# Substitutions in a nanobody against a putative pre-16S rRNA nuclease

The target is a putative pre-16S rRNA nuclease: MVRALGVDLGSRRIGIAVSSGSVASPADTIERSGDPALDHRRLFALVAEWEADLLVIGMPYSLDGSNGPAAELIATEVEVLRATTPVPIEIYDERLTTVTAHRLLRDGGVKGRSRRQVVDKVAAAVLLQAWLDSRTPDSPNE

The starting nanobody, numbered sequentially along its chain: DVQLQASGGGSVQAGGSLRLSCVASQNISRFTVLGWYRQVPGSQRERVALIARESTAYAGSVEGRFTISRDNAKNSIYLQMNNLKPEDSAVYYCRAASNSDYWGQGTQVTVSS

The two are predicted to dock like this:
Amino acid sequence: MVRALGVDLGSRRIGIAVSSGSVASPADTIERSGDPALDHRRLFALVAEWEADLLVIGMPYSLDGSNGPAAELIATEVEVLRATTPVPIEIYDERLTTVTAHRLLRDGGVKGRSRRQVVDKVAAAVLLQAWLDSRTPDSPNE
Amino acid sequence: DVQLQASGGGSVQAGGSLRLSCVASQNISRFTVLGWYRQVPGSQRERVALIARESTAYAGSVEGRFTISRDNAKNSIYLQMNNLKPEDSAVYYCRAASNSDYWGQGTQVTVSS
Repeated sequence: MVRALGVDLGSRRIGIAVSSGSVASPADTIERSGDPALDHRRLFALVAEWEADLLVIGMPYSLDGSNGPAAELIATEVEVLRATTPVPIEIYDERLTTVTAHRLLRDGGVKGRSRRQVVDKVAAAVLLQAWLDSRTPDSPNE
Repeated sequence: DVQLQASGGGSVQAGGSLRLSCVASQNISRFTVLGWYRQVPGSQRERVALIARESTAYAGSVEGRFTISRDNAKNSIYLQMNNLKPEDSAVYYCRAASNSDYWGQGTQVTVSS
């Protein structure tokens, strides 16, 4: 069974979800340290811990499919990750999910560190679940 | 069910090359992750190379020397192994994975110094 980590590359935190079969669950958050290389080492430690086969990274394209400033920053970070990752990376288009609404709750002044960490994990789980649901079924039971 | 048949192993001197093949009984385009793993007796099976729809990844010890590829028309996964070292000696297993996991029977690679 493929195990994927869903990754929400937020500006302050990286949200992490994990797949089990066809179900995504919130798993962890990584607080941005100011050093992207350190943040990526922490992400890859979670890849090893969960024995993940794949990273699924959300991309916040503009509605017309172009890259805005946020998507440009994420695209640049993804290229750094591709050069160092121990597992393949797949990009998932966030326009087809509710992840933007979860991010707005986080960025729109959701109070409390605990609540913001929950919102970040949930955003990762939403995008990972959408990715799981978009896959072609492998067996008749799906 | 899916059956995977691995082949292409053998004995080679250090610096040599081998090409492993893995043929699936079903269409491999259905799988999320295809890959090669290896195992030395007494050790855990380790990841060597993975291929997903849009990207590949390699273990650091083989990067630049090994190349994973796929041929969907032939339902086959390949591992081109160049500049082989004695440390590469192992049984190599192919994997095709999604909601289910399928493994080949393994093929022995032996690299002599």

All structures and outcomes here are computed predictions, plausible but never measured.

## Step 1: R95N

If only substitutions that improve binding are affordable, does R95N qualify? It doesn't; predicted binding falls sharply. Arg95, in the binder's CDR3, forms a salt bridge with target Asp53, whereas the variant has no reliable placement. Short, neutral asparagine probably cannot replace that charge pair.

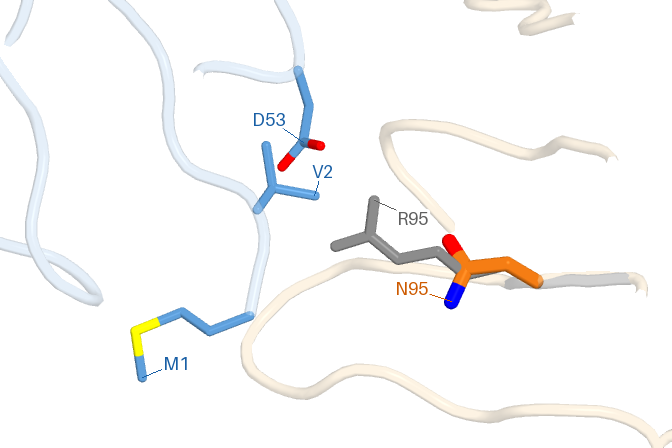
R95N overlaid on the earlier pose, with the old side chain gray, the new one orange and target Met1, Val2 and Asp53 blue. Each close-up shows one of several predicted models, with close polar atoms joined by dashes; the discussion ignores those that don't recur across predictions.

## Step 2: N99S

Would N99S be worth keeping? Not especially; predicted binding barely changes, so the starting design remains the current lead. Asn99 in CDR3 hydrogen-bonds to target Arg135, while serine only grazes target Met1. That hydrogen bond appears dispensable.

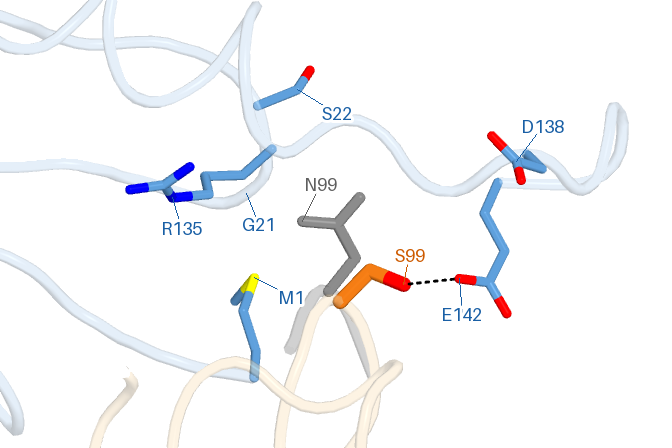
N99S with target Met1, Arg135 and Asp138.

## Step 3: D101P

After D101P, does the binder attach better? No, it is predicted to attach far less well. Asp101 in CDR3 rests against target Met1 and hydrogen-bonds to its backbone. Proline hardly reaches that residue, and its rigid ring may also distort the loop.

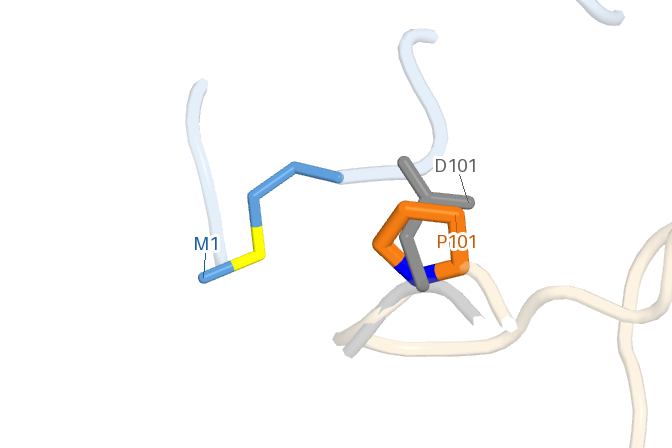
D101P with target Met1.

## Step 4: A52S

How would you describe the impact of A52S on binding? Positive, by prediction, and the variant becomes the current lead. The binder's Ala52, in CDR2, lies against target Pro88. Serine keeps that contact and also reaches target Glu90, as does binder Glu54 despite their like charges. A small hydroxyl group plausibly suits this polar neighbor.

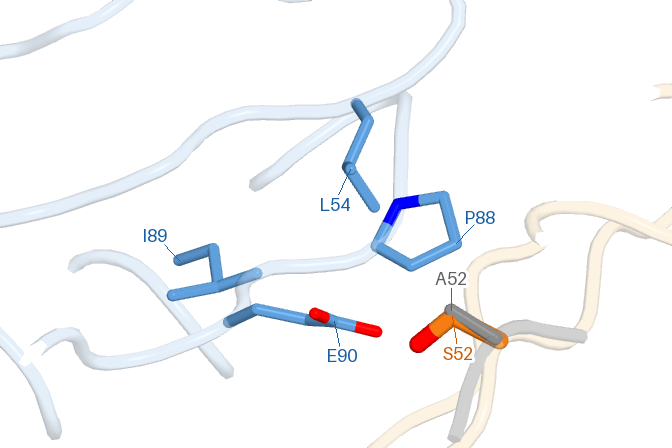
A52S with target Pro88 and Glu90.

## Step 5: S98Y

Does S98Y qualify as an improvement? It doesn't; expected binding drops steeply. Tyrosine retains the backbone hydrogen bond between this CDR3 position and target Val2, but loses serine's hydrogen bond and packing with target Asp138. Binder Leu50 also loses target Val87. The ring probably holds its hydroxyl too far out to replace serine's.

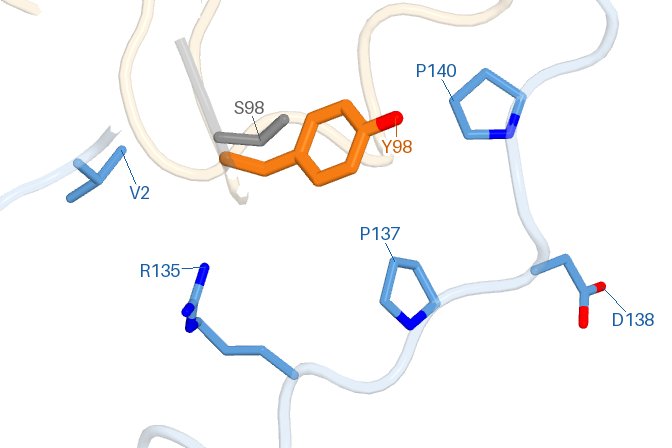
S98Y with target Val2, Arg135 and Asp138.

## Step 6: S55G

If S55G were adopted, would it be worth keeping? Yes, predicted binding improves, and it joins A52S in the current lead. Glycine gives up a hydrogen bond to the backbone of target Ile89 and only brushes the surface. However, binder Ser52 and Arg53 gain hydrogen bonds to target Glu90, and framework Arg47 gains a salt bridge with target Asp53. Glycine's flexibility may let CDR2 settle more favorably.

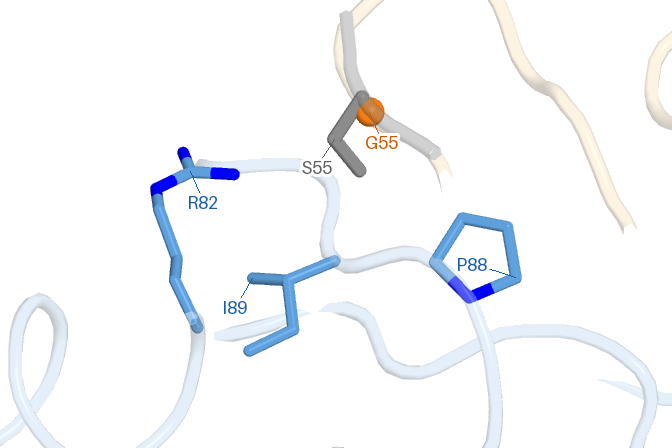
S55G with target Arg82, Pro88 and Ile89.

## Step 7: G55A/A97E

Can you say whether G55A/A97E helps the binder attach? No, modelled attachment is much poorer. Gly55 in CDR2 skims target Pro88 through Glu90, and Ala97 in CDR3 skims target Val2, but the variant has no dependable pose. Either the added methyl or the new charge could be responsible.

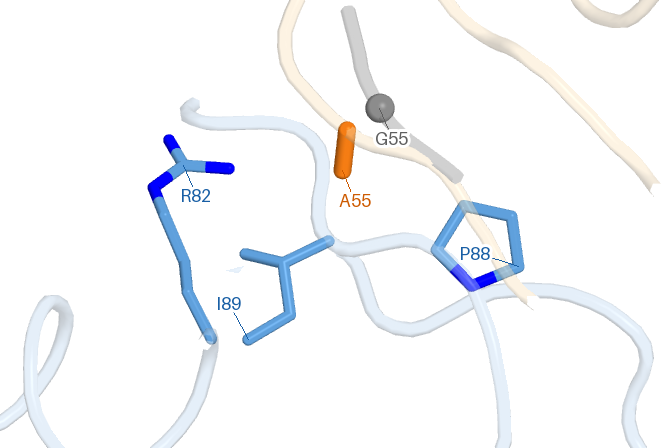
G55A with target Arg82, Pro88 and Ile89.

## Step 8: A57F

What impact does A57F have on binding? Negative, according to the prediction. Phenylalanine at this CDR2 position lies against target Pro86, Val87 and Pro88 just as alanine does, while binder Arg30 loses contact with target Asp138. The ring finds no new partner, though the contacts do not clearly explain the decline.

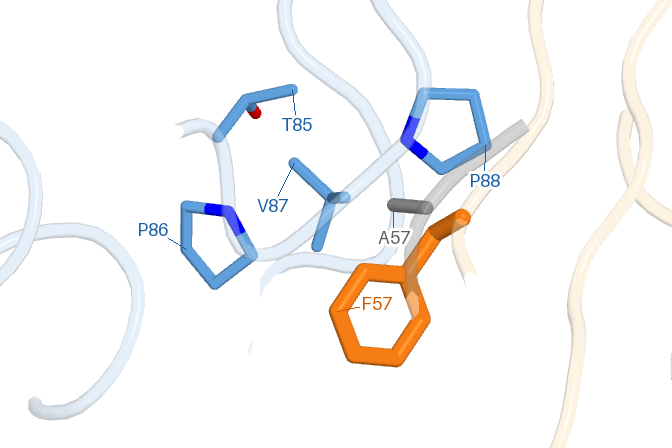
A57F with target Pro86, Val87 and Pro88.

## Step 9: S52P

With room only for gains in binding, does S52P earn a place? It doesn't; computed binding falls a long way. Ser52 in CDR2 touches target Pro88 and hydrogen-bonds to target Glu90, whereas the variant cannot be placed with confidence. Proline removes the hydroxyl and constrains the backbone, and either could matter.

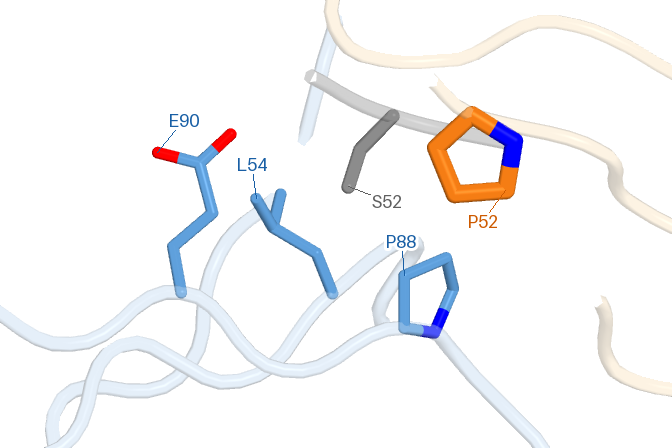
S52P with target Leu54, Pro88 and Glu90.

## Step 10: G55M

Is G55M worth adopting? No, predicted binding declines greatly. Methionine presses against target Arg82, Pro88 and Ile89, where glycine makes little contact. Meanwhile, binder Glu54 loses its backbone hydrogen bond to target Glu90, and binder Val33 loses target Leu54. Bulk here seems to gain local contact at the expense of the wider fit.

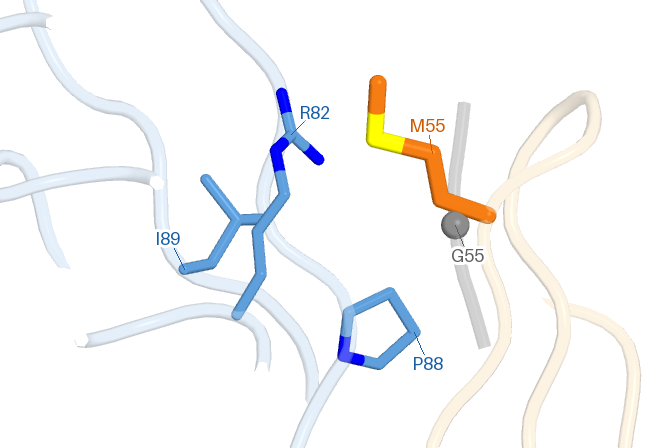
G55M with target Arg82, Pro88 and Ile89.

## Step 11: R95Q/D101H

Does the binder attach better after R95Q/D101H? No, it is expected to attach less well. In CDR3, His101 preserves aspartate's contacts with target Met1, but Gln95 loses the salt bridge to target Asp53 and finds no lasting partner. Binder Arg30 and Val33 also lose contacts. The missing charge is the likelier cause, though the substitutions are not tested separately.

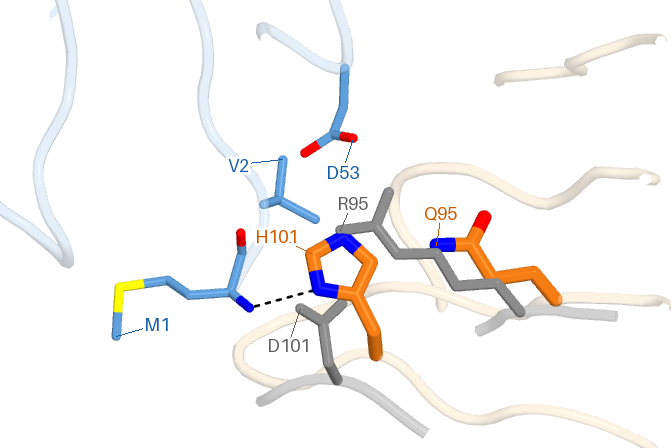
R95Q/D101H with target Met1, Val2 and Asp53.

## Step 12: E54Q/G55L

How does E54Q/G55L affect binding? The predicted impact is strongly negative. Although Glu54 in CDR2 sits near the like charge of target Glu90, it makes backbone-mediated hydrogen bonds with that residue and target Ile91. The variant has no trustworthy pose. Leucine may crowd the space that Gly55 leaves open, masking any benefit from removing the charge.

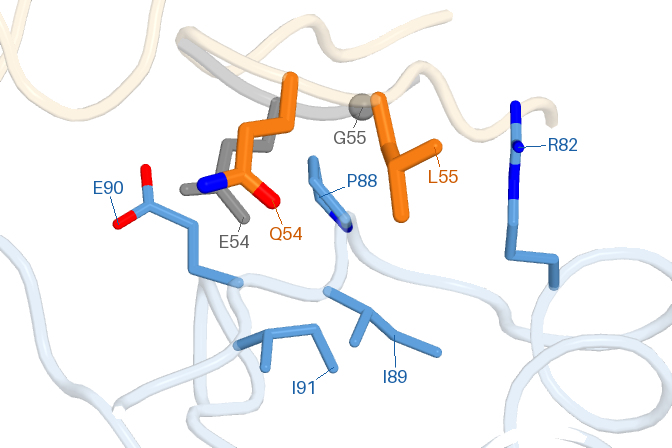
E54Q/G55L with target Arg82, Glu90 and Ile91.

## Step 13: R95Y

Does R95Y make the cut as a gain in binding? It doesn't; modelled binding is far weaker. Tyrosine scarcely touches target Asp53, arginine's salt-bridge partner, and the binder shifts on the target. Together with the asparagine and glutamine variants, this suggests that CDR3 needs a positive charge here.

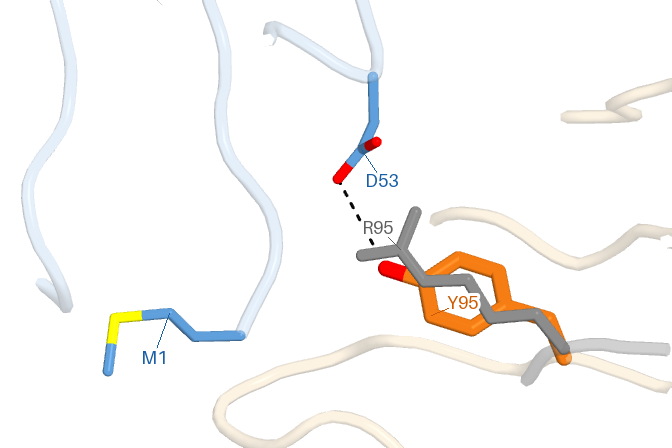
R95Y with target Met1 and Asp53.

## Step 14: A57L

Would A57L be worth retaining? No, predicted binding declines severely. Ala57 in CDR2 fits against target Pro86 through Pro88, but no convincing pose emerges with leucine. Space here appears limited, although size alone cannot explain why leucine fares worse than phenylalanine.

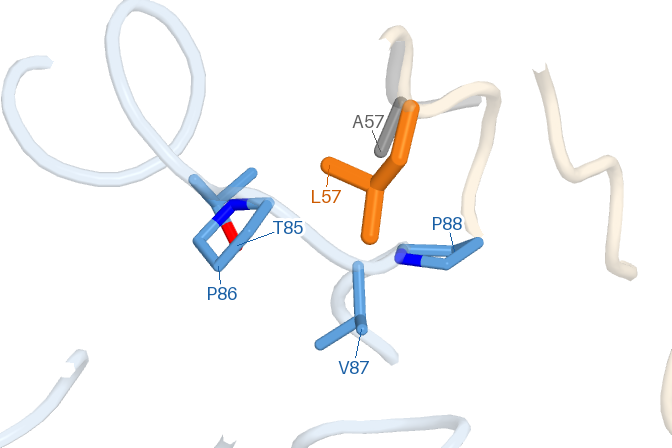
A57L overlaid on the earlier pose, with target Thr85 through Pro88.

## Step 15: T56R/A57G

With T56R/A57G, does the binder attach better than before? Yes, it is predicted to, and both substitutions enter the current lead. In CDR2, Arg56 touches the target only lightly, as threonine does, and Gly57 trades alanine's packing for glancing contact.

Binder Arg53 gains a salt bridge with target Glu90. Framework Arg47 leaves target Ala52 and Asp53 to hydrogen-bond with the backbone of target Pro86 and lie against target Val87. The gain may come from this reseating, and neither substitution can be credited alone.

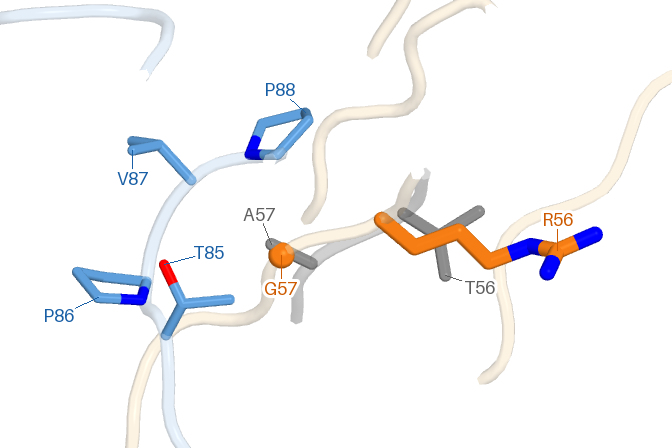
T56R/A57G with target Thr85 through Pro88.

## Step 16: R53D/G55P

What is the impact of R53D/G55P? Very negative, in the prediction. Binder Arg53's salt bridge and backbone hydrogen bond with target Glu90 disappear. In a different pose, the new aspartate meets target Leu38 and pairs with target Arg42, while Pro55 loses even glycine's light contacts. Repulsion from target Glu90, a stiffened CDR2 or both could be to blame.

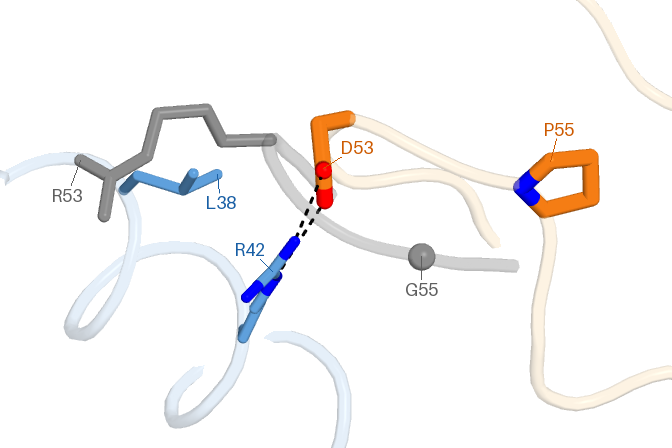
R53D/G55P with target Leu38 and Arg42, the old binder overlaid on the new pose.

## Step 17: V33Y

On a budget reserved for better binding, does V33Y qualify? It doesn't; expected binding plunges. Val33 in CDR1 nestles against target Val2 and Leu54, while the variant's placement is uncertain. Tyrosine is probably too large for this hydrophobic patch.

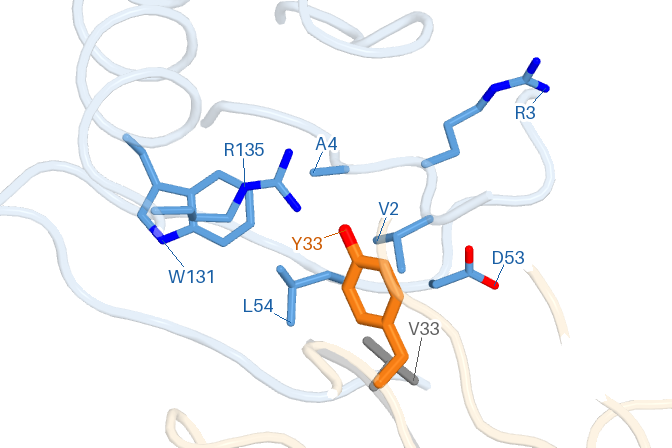
V33Y overlaid on the earlier pose, with target Val2, Leu54 and Trp131.

## Step 18: G55D/Y58W

If adopted, would G55D/Y58W be worth keeping? No, computed binding worsens greatly. In CDR2, Tyr58 makes backbone hydrogen bonds with target Thr85 and Pro86, whereas tryptophan merely grazes target Pro88. Asp55 loses glycine's faint contacts, and binder Arg53 loses its backbone hydrogen bond to target Glu90. A new salt bridge from binder Arg56 to target Glu79 apparently cannot compensate. Either substitution could displace the loop.

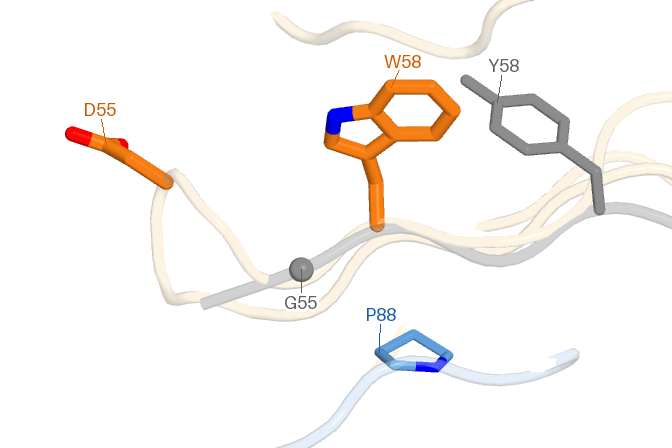
G55D/Y58W with target Pro88, the old binder overlaid on the new pose.

## What this target wants from a binder

The best design carries A52S/S55G/T56R/A57G and is predicted to bind far better than the starting nanobody, with a confidently modelled interface.

Its sequence is: DVQLQASGGGSVQAGGSLRLSCVASQNISRFTVLGWYRQVPGSQRERVALISREGRGYAGSVEGRFTISRDNAKNSIYLQMNNLKPEDSAVYYCRAASNSDYWGQGTQVTVSS

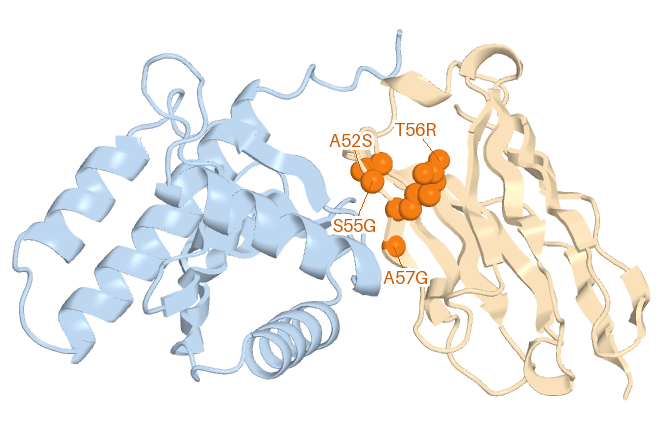
The final complex, with the target pale blue, the binder pale orange and the side chains that differ from the start as orange spheres.

In CDR3, the predictions favor positive Arg95 opposite target Asp53, small polar Ser98 beside target Asp138, and a residue at 101 that can hydrogen-bond to target Met1. In CDR1, they favor compact, hydrophobic Val33 against target Val2 and Leu54.

CDR2 appears to fit best with its backbone close along target Thr85 through Ile91. The favored arrangement has Ser52 and Arg53 engaging target Glu90, Glu54 and Tyr58 supplying backbone hydrogen bonds, glycine at 55, and Gly57 together with Arg56.

The predictions argue against bulky side chains at binder positions 33, 55, 57 and 98, proline at 52 or 101, and loss of the charge at 95.